# A helical minibinder on FAM136A

The binder covers a long, mostly helical surface of FAM136A, where aromatic and aliphatic side chains from the target's N-terminal segment and later helices lie among glutamates and glutamines. Of the minibinder's 82 residues, those in helix 2 make most of the contacts, with helix 1 alongside and a small contribution from helix 3. All structures and binding effects described here are computed predictions rather than measurements.

Target sequence: MYYSLLIVYGYNGLQRAYFKCAYECFDRSRRQEEIGNCVEHCSVPVVNAQQIFEDEMAKFQERLNRSLMVCQDKFEAAKLQKIGSEAVISLESCVEQTIQDNIKTLPHLAGRLKASFSINDEAK

Starting binder: MSLIELLEELVEEDLELSREESKTSDEELKRQLRMFRRTIRAAIRFAFFALKKASDNGEKAEKAEKIIESYKEKLKEQEKEQ

A model of the two together, with the target as the first chain:
């Protein structure tokens, strides 16, 4: 799992894109007010990307928490009908599968962040 | 993969996230790292709880306890560097 790298790399890419944009604002002998407006516009894609990340993380967190709570509910129901060891085995399997299934969706988020602020686009 | 192995991976991931959170002075990056850490910690809690309920297999429960104990000690070490 490389989620720390995903978050830091994506964030640094956004910052790099912002500073490149802001740097270009000064190359045209613009008036001071025009430079300020130009630099302010450079933040719009960054703020939008940060908002998308936060919304997607909130959706992911909600989905994972609800799925894990389903595992707990199944465990409690099984305790009423089964030998305790069988209910525990079911809980272990449910939790393991739920985490694995949900964590496997995170590479898709990484792909979207990379596409938004691709190093290839910046390197060009 | 077993739930024990998954717990080990989750703990290692939170330790990396905690380390990155401590390295930066950028509050936006800290907030993003903390958001994700909340999710990882919830997964750790559920995995640990399931392993503790494996009363028919005390070996798994004991392994899980050792993993969590080591994790807490490593988090404390990171806090001292703050």
């Amino acid at each position: 799992m490389y989620y720390s790298l995903l978050i830091v790399y994506g964030y640094n890419g956004l910052q790099r894109a912002y500073f490149k944009c802001a740097y270009e604002c000064f190359d045209r002998s613009r008036r001071q007010e025009e430079i300020g407006n130009c630099v302010e516009h450079c933040s719009v894609p960054v703020v939008n990307a940060q908002q998308i990340f936060e919304d997607e993380m909130a959706k992911f967190q909600e989905r994972l928490n609800r799925s894990l709570m389903v595992c707990q509910d199944k465990f409690e129901a099984a305790k009423l009908q089964k030998i305790g060891s069988e209910a525990v085995i079911s809980l272990e399997s449910c939790v393991e599968q739920t985490i694995q299934d949900n964590i496997k969706t995170l590479p898709h988020l990484a792909g979207r962040l990379k596409a938004s602020f691709s190093i290839n686009d910046e390197a060009k | 993969m077993s739930l024990i192995e998954l717990l080990e991976e989750l703990v290692e991931e939170d330790l990396e996230l905690s380390r990155e959170e401590s390295k930066t002075s950028d509050e936006e990056l800290k907030r993003q790292l903390r958001m994700f850490r909340r999710t990882i910690r919830a997964a750790i809690r559920f995995a640990f709880f399931a392993l503790k309920k494996a009363s028919d297999n005390g070996e798994k429960a004991e392994k899980a306890e050792k993993i969590i104990e080591s994790y807490k000690e490593k988090l404390k070490e990171q806090e001292k560097e703050q």

Each round makes substitutions in the parent sequence, meaning the best binder so far, and is judged against it.

## Along helices 1 and 2

Round 1 combines T39I and A50L and scores far below the parent sequence. Binder Thr39 originally lies against target Phe60 and hydrogen-bonds to Gln61, while binder Ala50 fits against target Leu91 and Val95. The variant cannot be placed reliably on the target, so there are no new contacts to interpret. Crowding at position 50 is one possibility.

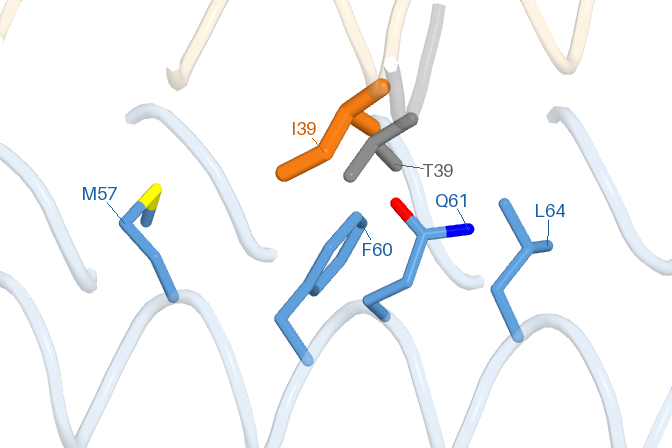
T39I beside target Met57, Phe60, Gln61 and Leu64, with the old side chain gray, the new one orange and target residues blue. Here and below, any dashes link polar atoms that lie close in one sampled model; the discussion ignores those that don't recur across predictions.

In round 2, E13L with L51Y is expected to reduce affinity sharply. Binder Glu13 hydrogen-bonds to the backbone of target Tyr3 and Ser4, which a leucine side chain cannot do, and only its packing with Tyr3 survives. Binder position 51 just grazes target Glu92 as either residue, so the larger ring adds little. Either substitution could be responsible.

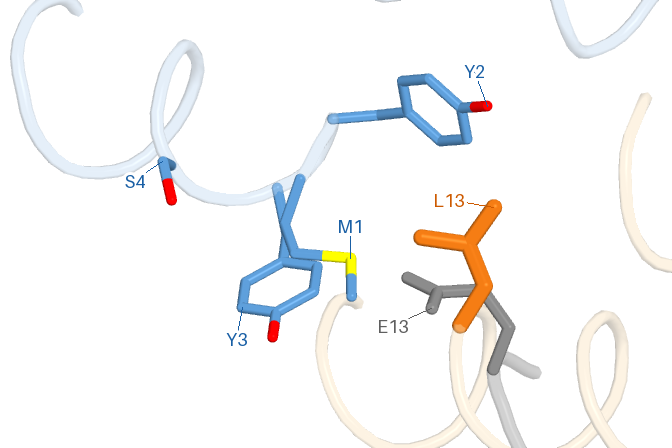
E13L beside target Met1, Tyr2, Tyr3 and Ser4.

F36Y and A54I, in round 3, score below the parent sequence. Binder Tyr36 keeps phenylalanine's target partners, Tyr3, Ile7, Met57 and Leu106, and binder Ile54 gains contact with target Val88 and Glu92. The added hydroxyl may be costly to bury in such nonpolar surroundings. Binder Lys53 also ends up near target Lys79, a possible repulsion.

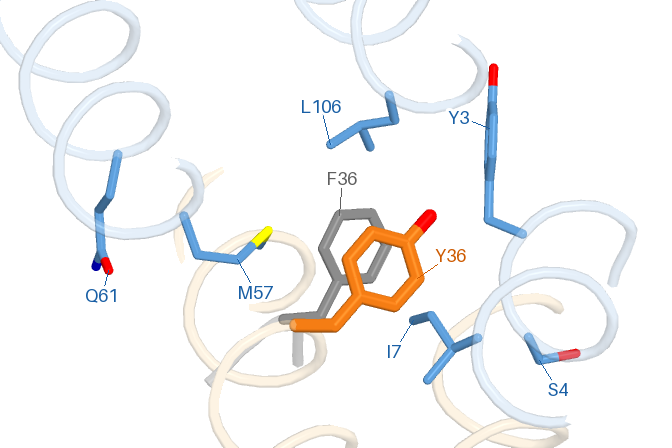
F36Y among target Tyr3, Ile7, Met57 and Leu106.

## Around target Glu54 and the central hydrophobic surface

Round 4 pairs R31H with L51Y, and affinity is expected to fall. Binder Arg31 forms a salt bridge with target Glu54, which the shorter, mostly neutral histidine hardly reaches. Binder Tyr51 again stays marginal to the interface. The lost charge pair is a plausible cause, though the tyrosine may contribute.

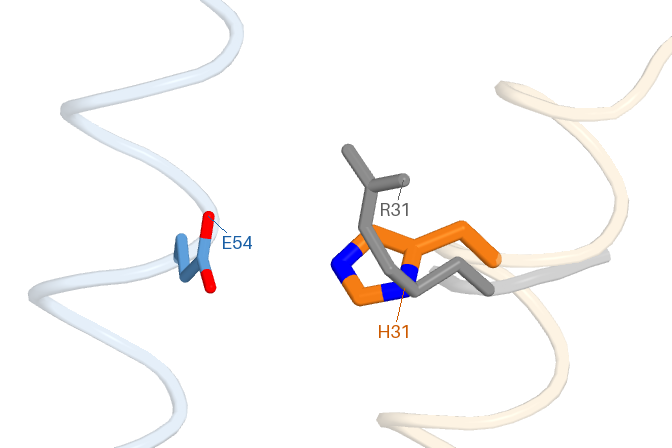
R31H beside target Glu54.

With R31I and F46L, round 5 scores far below the parent sequence. Binder Ile31 cannot sustain the salt bridge, while binder Leu46 keeps target Leu68 and adds Val95. Binder Leu10 and Ala43 both lose target Ile99. The result again suggests that the arginine is useful, although the altered packing could matter as much.

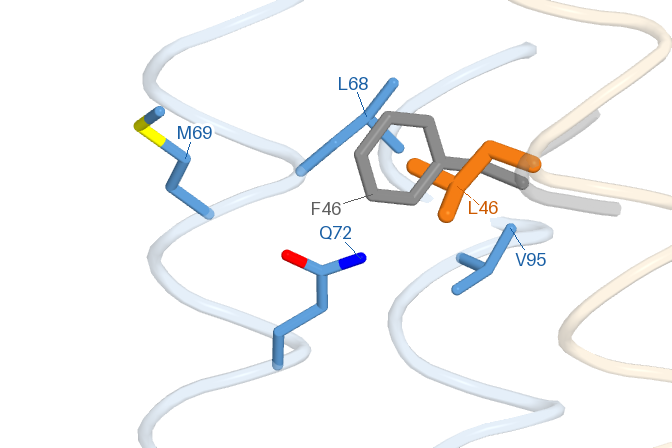
F46L beside target Leu68, Met69, Gln72 and Val95.

Round 6 introduces M35L and A43W, which are expected to reduce affinity. Binder Ala43 touches only target Ile99, whereas tryptophan also reaches Tyr3, Leu64, Asn102 and Ile103. Meanwhile binder Leu10 loses target Ile99, and binder position 35 loses its backbone hydrogen bond to target Gln61. The bulky indole may gain contacts at its neighbours' expense.

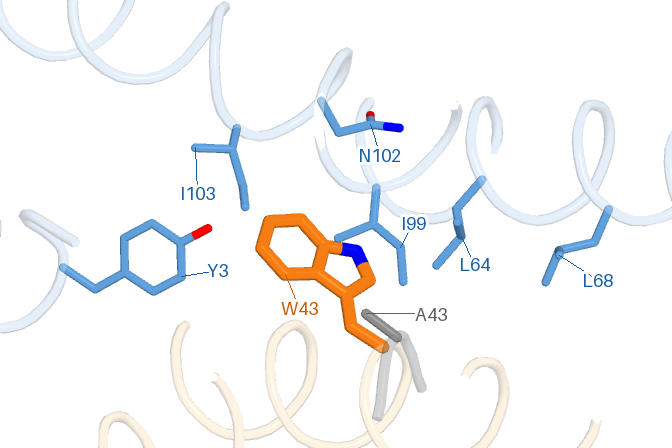
A43W among target Tyr3, Leu64, Ile99, Asn102 and Ile103.

The L6M and T39E variant of round 7 scores below the parent sequence. Binder Met6 adds target Gln100, but binder Leu10 again loses target Ile99. Binder Glu39 stays against target Phe60 and Gln61 without threonine's hydrogen bond, and a partly buried carboxylate beside an aromatic ring is probably unfavorable.

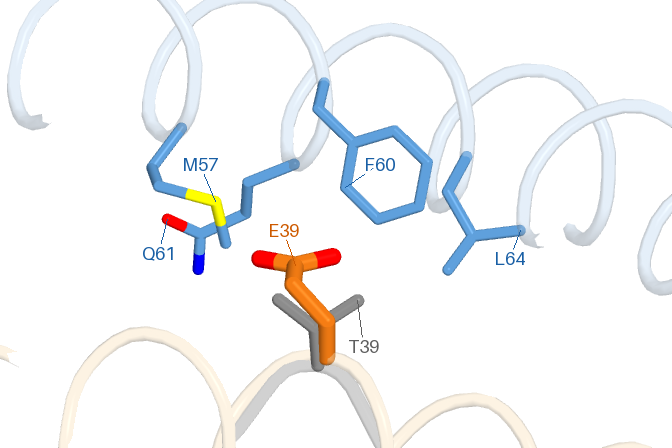
T39E beside target Met57, Phe60, Gln61 and Leu64.

## The target's N-terminal segment and neighbouring helices

In round 8, E13L and I40M score about level with the parent sequence, which is retained. Binder position 13 again gives up its backbone hydrogen bonds, but binder Glu16 now bonds to target Ser4, and binder position 40 trades target Tyr3 for Phe60. These contacts may compensate, so losing the glutamate need not always be costly.

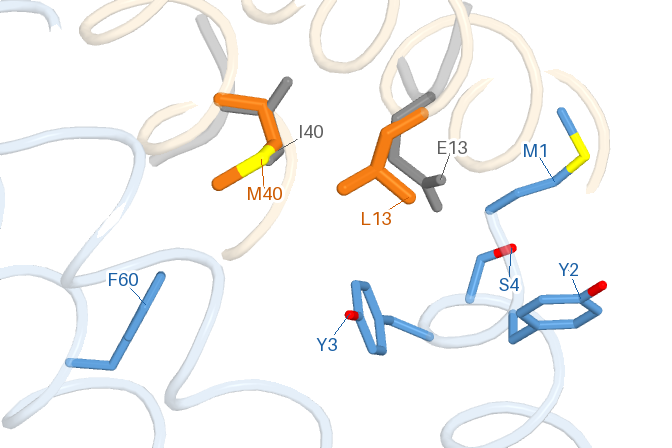
E13L and I40M with target Met1, Tyr2, Tyr3, Ser4 and Phe60.

Round 9, M35L with A50P, leaves predicted affinity essentially unchanged and is not carried forward. Binder Leu35 keeps the backbone bond to target Gln61 this time and adds Phe53. Binder Pro50 retains target Leu91 and Val95 and picks up Glu92. Proline usually strains a helix, but its compact ring seems tolerable here.

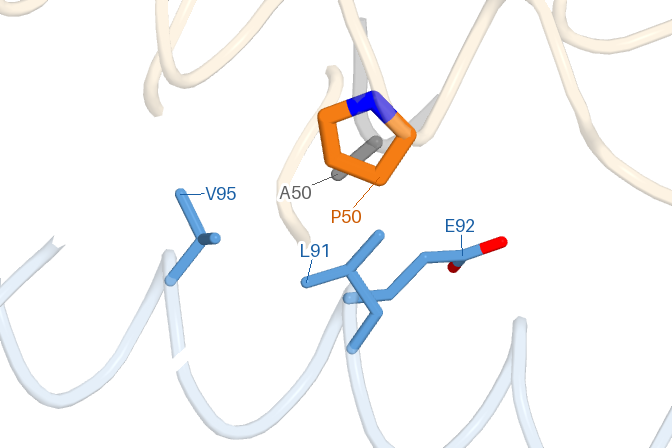
A50P beside target Leu91, Glu92 and Val95.

F36M and R38E, in round 10, are expected to enhance affinity, and both enter the parent sequence. Binder Met36 contacts the same target residues as phenylalanine, and its flexible chain may fit them more comfortably. Binder Arg38 has no consistent partner, and glutamate only brushes target Gln61. Binder Glu13 also gains a bond to the backbone of target Tyr2. Neither substitution can be credited alone.

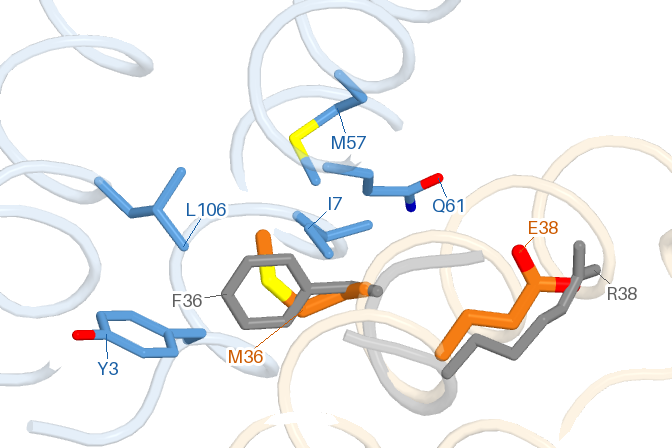
F36M and R38E with target Tyr3, Ile7, Met57, Gln61 and Leu106.

Round 11 brings L10T and L51P and scores far below the new parent sequence. Binder Leu10 rests on target Ile99, a contact that the shorter, more polar threonine loses. Binder Pro51 remains peripheral but could distort helix 2, and binder Glu13 lets go of target Tyr2. Lost hydrophobic packing and backbone strain may both contribute.

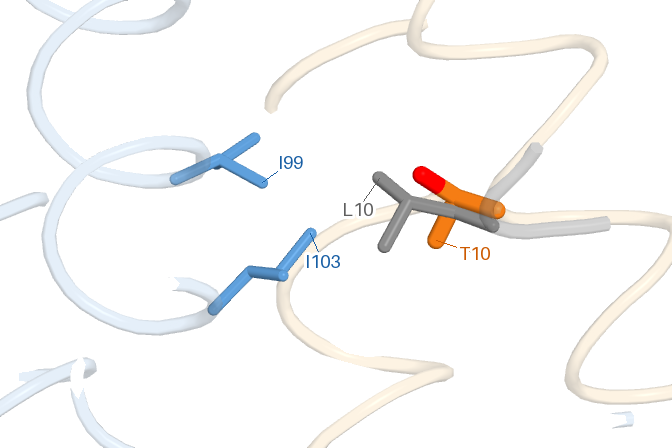
L10T beside target Ile99 and Ile103.

For L3F with Q32E, in round 12, the expectation is reduced affinity. Binder Phe3 keeps leucine's target partners, Glu92, Val95 and Glu96. Binder Glu32 stays on target Phe53 and gains a salt bridge to Arg112, but it also approaches target Glu54. Repulsion between the carboxylates may outweigh the new charge pair.

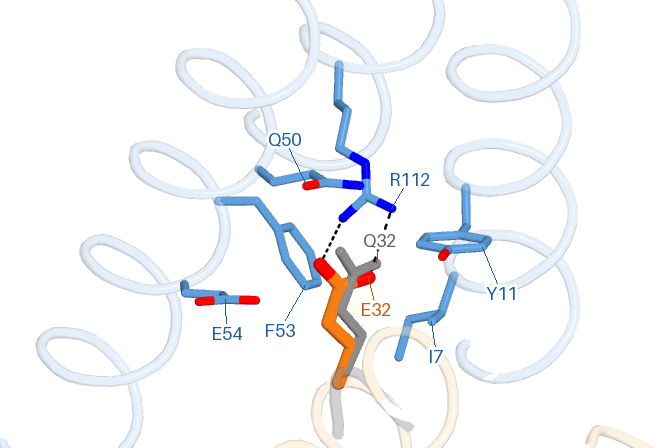
Q32E among target Tyr11, Phe53, Glu54 and Arg112.

Round 13 combines L10I and E13L and scores below the parent sequence. Binder Ile10 keeps target Ile99 and adds Ile103, while binder Leu13 forfeits the backbone bonds to target Tyr2 and Tyr3. Binder Glu16 again bonds to target Ser4, but any compensation appears insufficient here. Helix 2 also loses some packing against target Ile7 and Glu54.

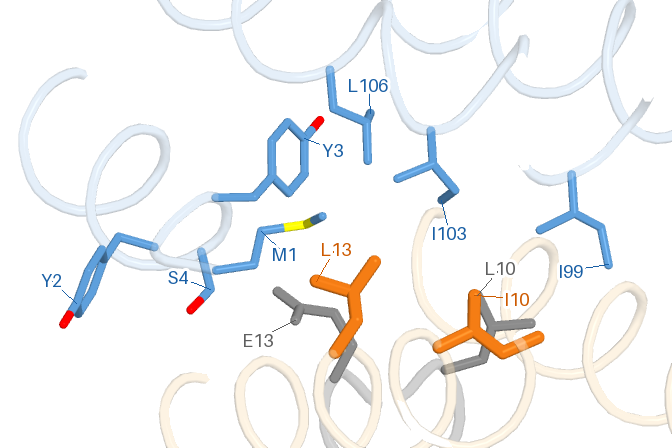
E13L and L10I with target Met1, Tyr2, Tyr3, Ile99 and Ile103.

## The aromatic patches and the polar rim

In round 14, Q32M and T39P score above the parent sequence and are both carried forward. Where binder Gln32 touches only target Phe53, methionine also reaches Tyr11 and Phe117, an aromatic cluster well suited to a flexible thioether. Binder Pro39 keeps target Phe60 and Gln61 without the hydrogen bond, and binder Glu13 loses its bonds to target Tyr2 and Tyr3. Nonpolar fit appears able to outweigh these polar contacts.

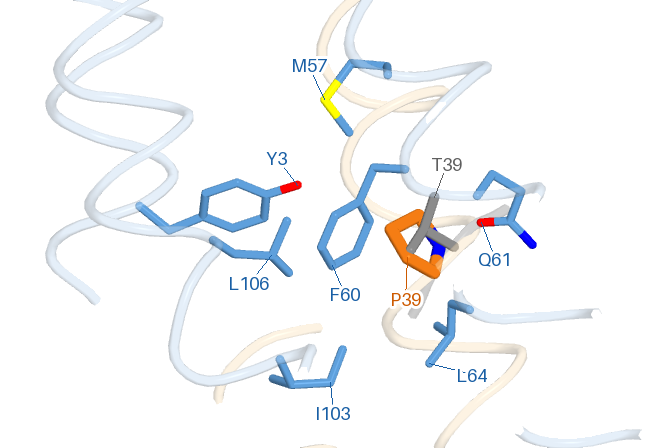
T39P beside target Met57, Phe60, Gln61 and Leu106.

L6K and A50L, in round 15, are expected to reduce affinity greatly. Binder Lys6 hydrogen-bonds to target Gln100 but loses Glu96 and brings a charge near nonpolar Ile99. Binder Leu50 keeps alanine's partners and adds target Glu92, while binder Leu3 loses target Val95. Both variants containing A50L fare very poorly, which suggests limited room, though it is never tested alone.

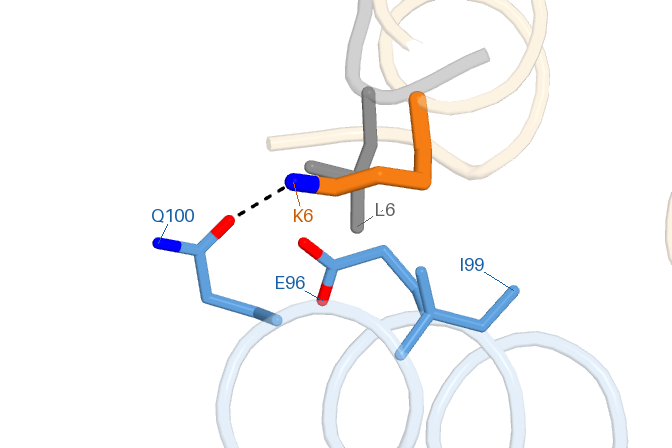
L6K beside target Glu96, Ile99 and Gln100.

Round 16 pairs I40Y with F49W, is expected to enhance affinity, and supplies the new parent sequence. Binder Tyr40 retains isoleucine's contacts with target Tyr3 and Ile103 and extends to Leu106. Binder Trp49 keeps target Leu91 while exchanging Phe75 for Gln72. The larger aromatics may cover this surface more fully, although their contributions cannot be separated.

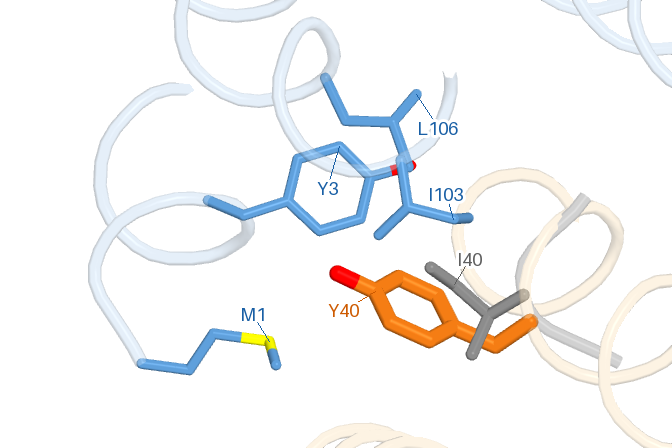
I40Y among target Met1, Tyr3, Ile103 and Leu106.

With L17F and M32F, round 17 scores below the parent sequence. Binder Phe17 trades target Met1 for Ser4. Binder Phe32 keeps target Tyr11 and Phe53 but meets Gln50 instead of Phe117, and binder Met36 loses its hold on target Tyr3. A rigid ring may be unable to follow methionine's path into the aromatic cluster.

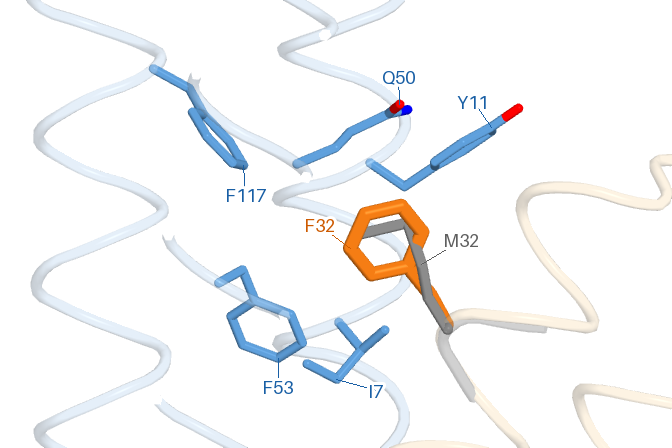
M32F among target Ile7, Tyr11, Gln50, Phe53 and Phe117.

D26N and K60A, in round 18, score about the same as the parent sequence and are not adopted. Binder Asn26 loses aspartate's hydrogen bond to target Tyr11, and binder Ala60 loses lysine's salt bridge to target Glu92. Water may compete well enough for these groups that the interactions add little.

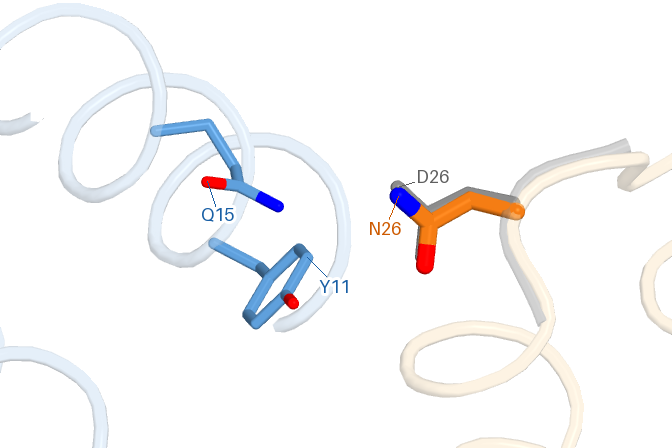
D26N beside target Tyr11 and Gln15.

## The interface as a whole

The best design comes from round 16 and scores far above the starting binder. It carries Q32M, F36M, R38E, T39P, I40Y and F49W.

Final binder: MSLIELLEELVEEDLELSREESKTSDEELKRMLRMMREPYRAAIRFAFWALKKASDNGEKAEKAEKIIESYKEKLKEQEKEQ

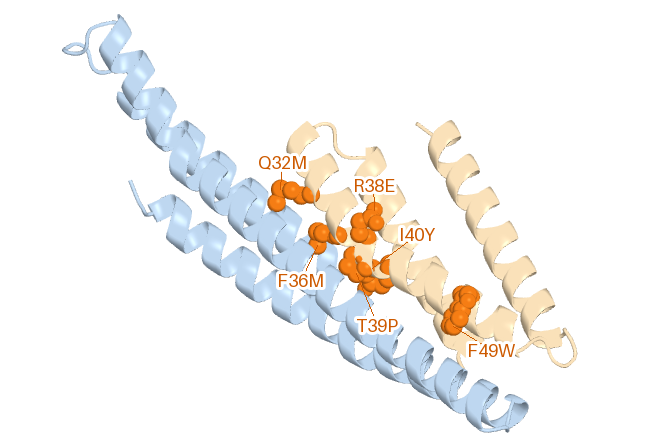
The final complex, with the target pale blue, the binder pale orange and side chains that differ from the start as orange spheres.

The predictions favor a largely nonpolar face on binder helix 2, though each preference is inferred from paired substitutions. Flexible methionines suit position 32, against target Tyr11, Phe53 and Phe117, and position 36, against target Tyr3 and Ile7. A compact, uncharged residue suits position 39 beside target Phe60. Large aromatics fit at 40, near target Ile103 and Leu106, and at 49, near target Gln72 and Leu91, while 43 and 50 are best kept small.

They also favor keeping binder Leu6 and Leu10 over target Ile99, and binder Arg31 opposite target Glu54. Binder Glu13 is safer than leucine, whereas the polar contacts of binder Asp26 and Lys60 appear dispensable. The changes to avoid in the binder are negative charge at 32 or 39, lysine at 6, threonine at 10, tyrosine at 36, phenylalanine at 32, bulk at 43 or 50, and tyrosine or proline at 51.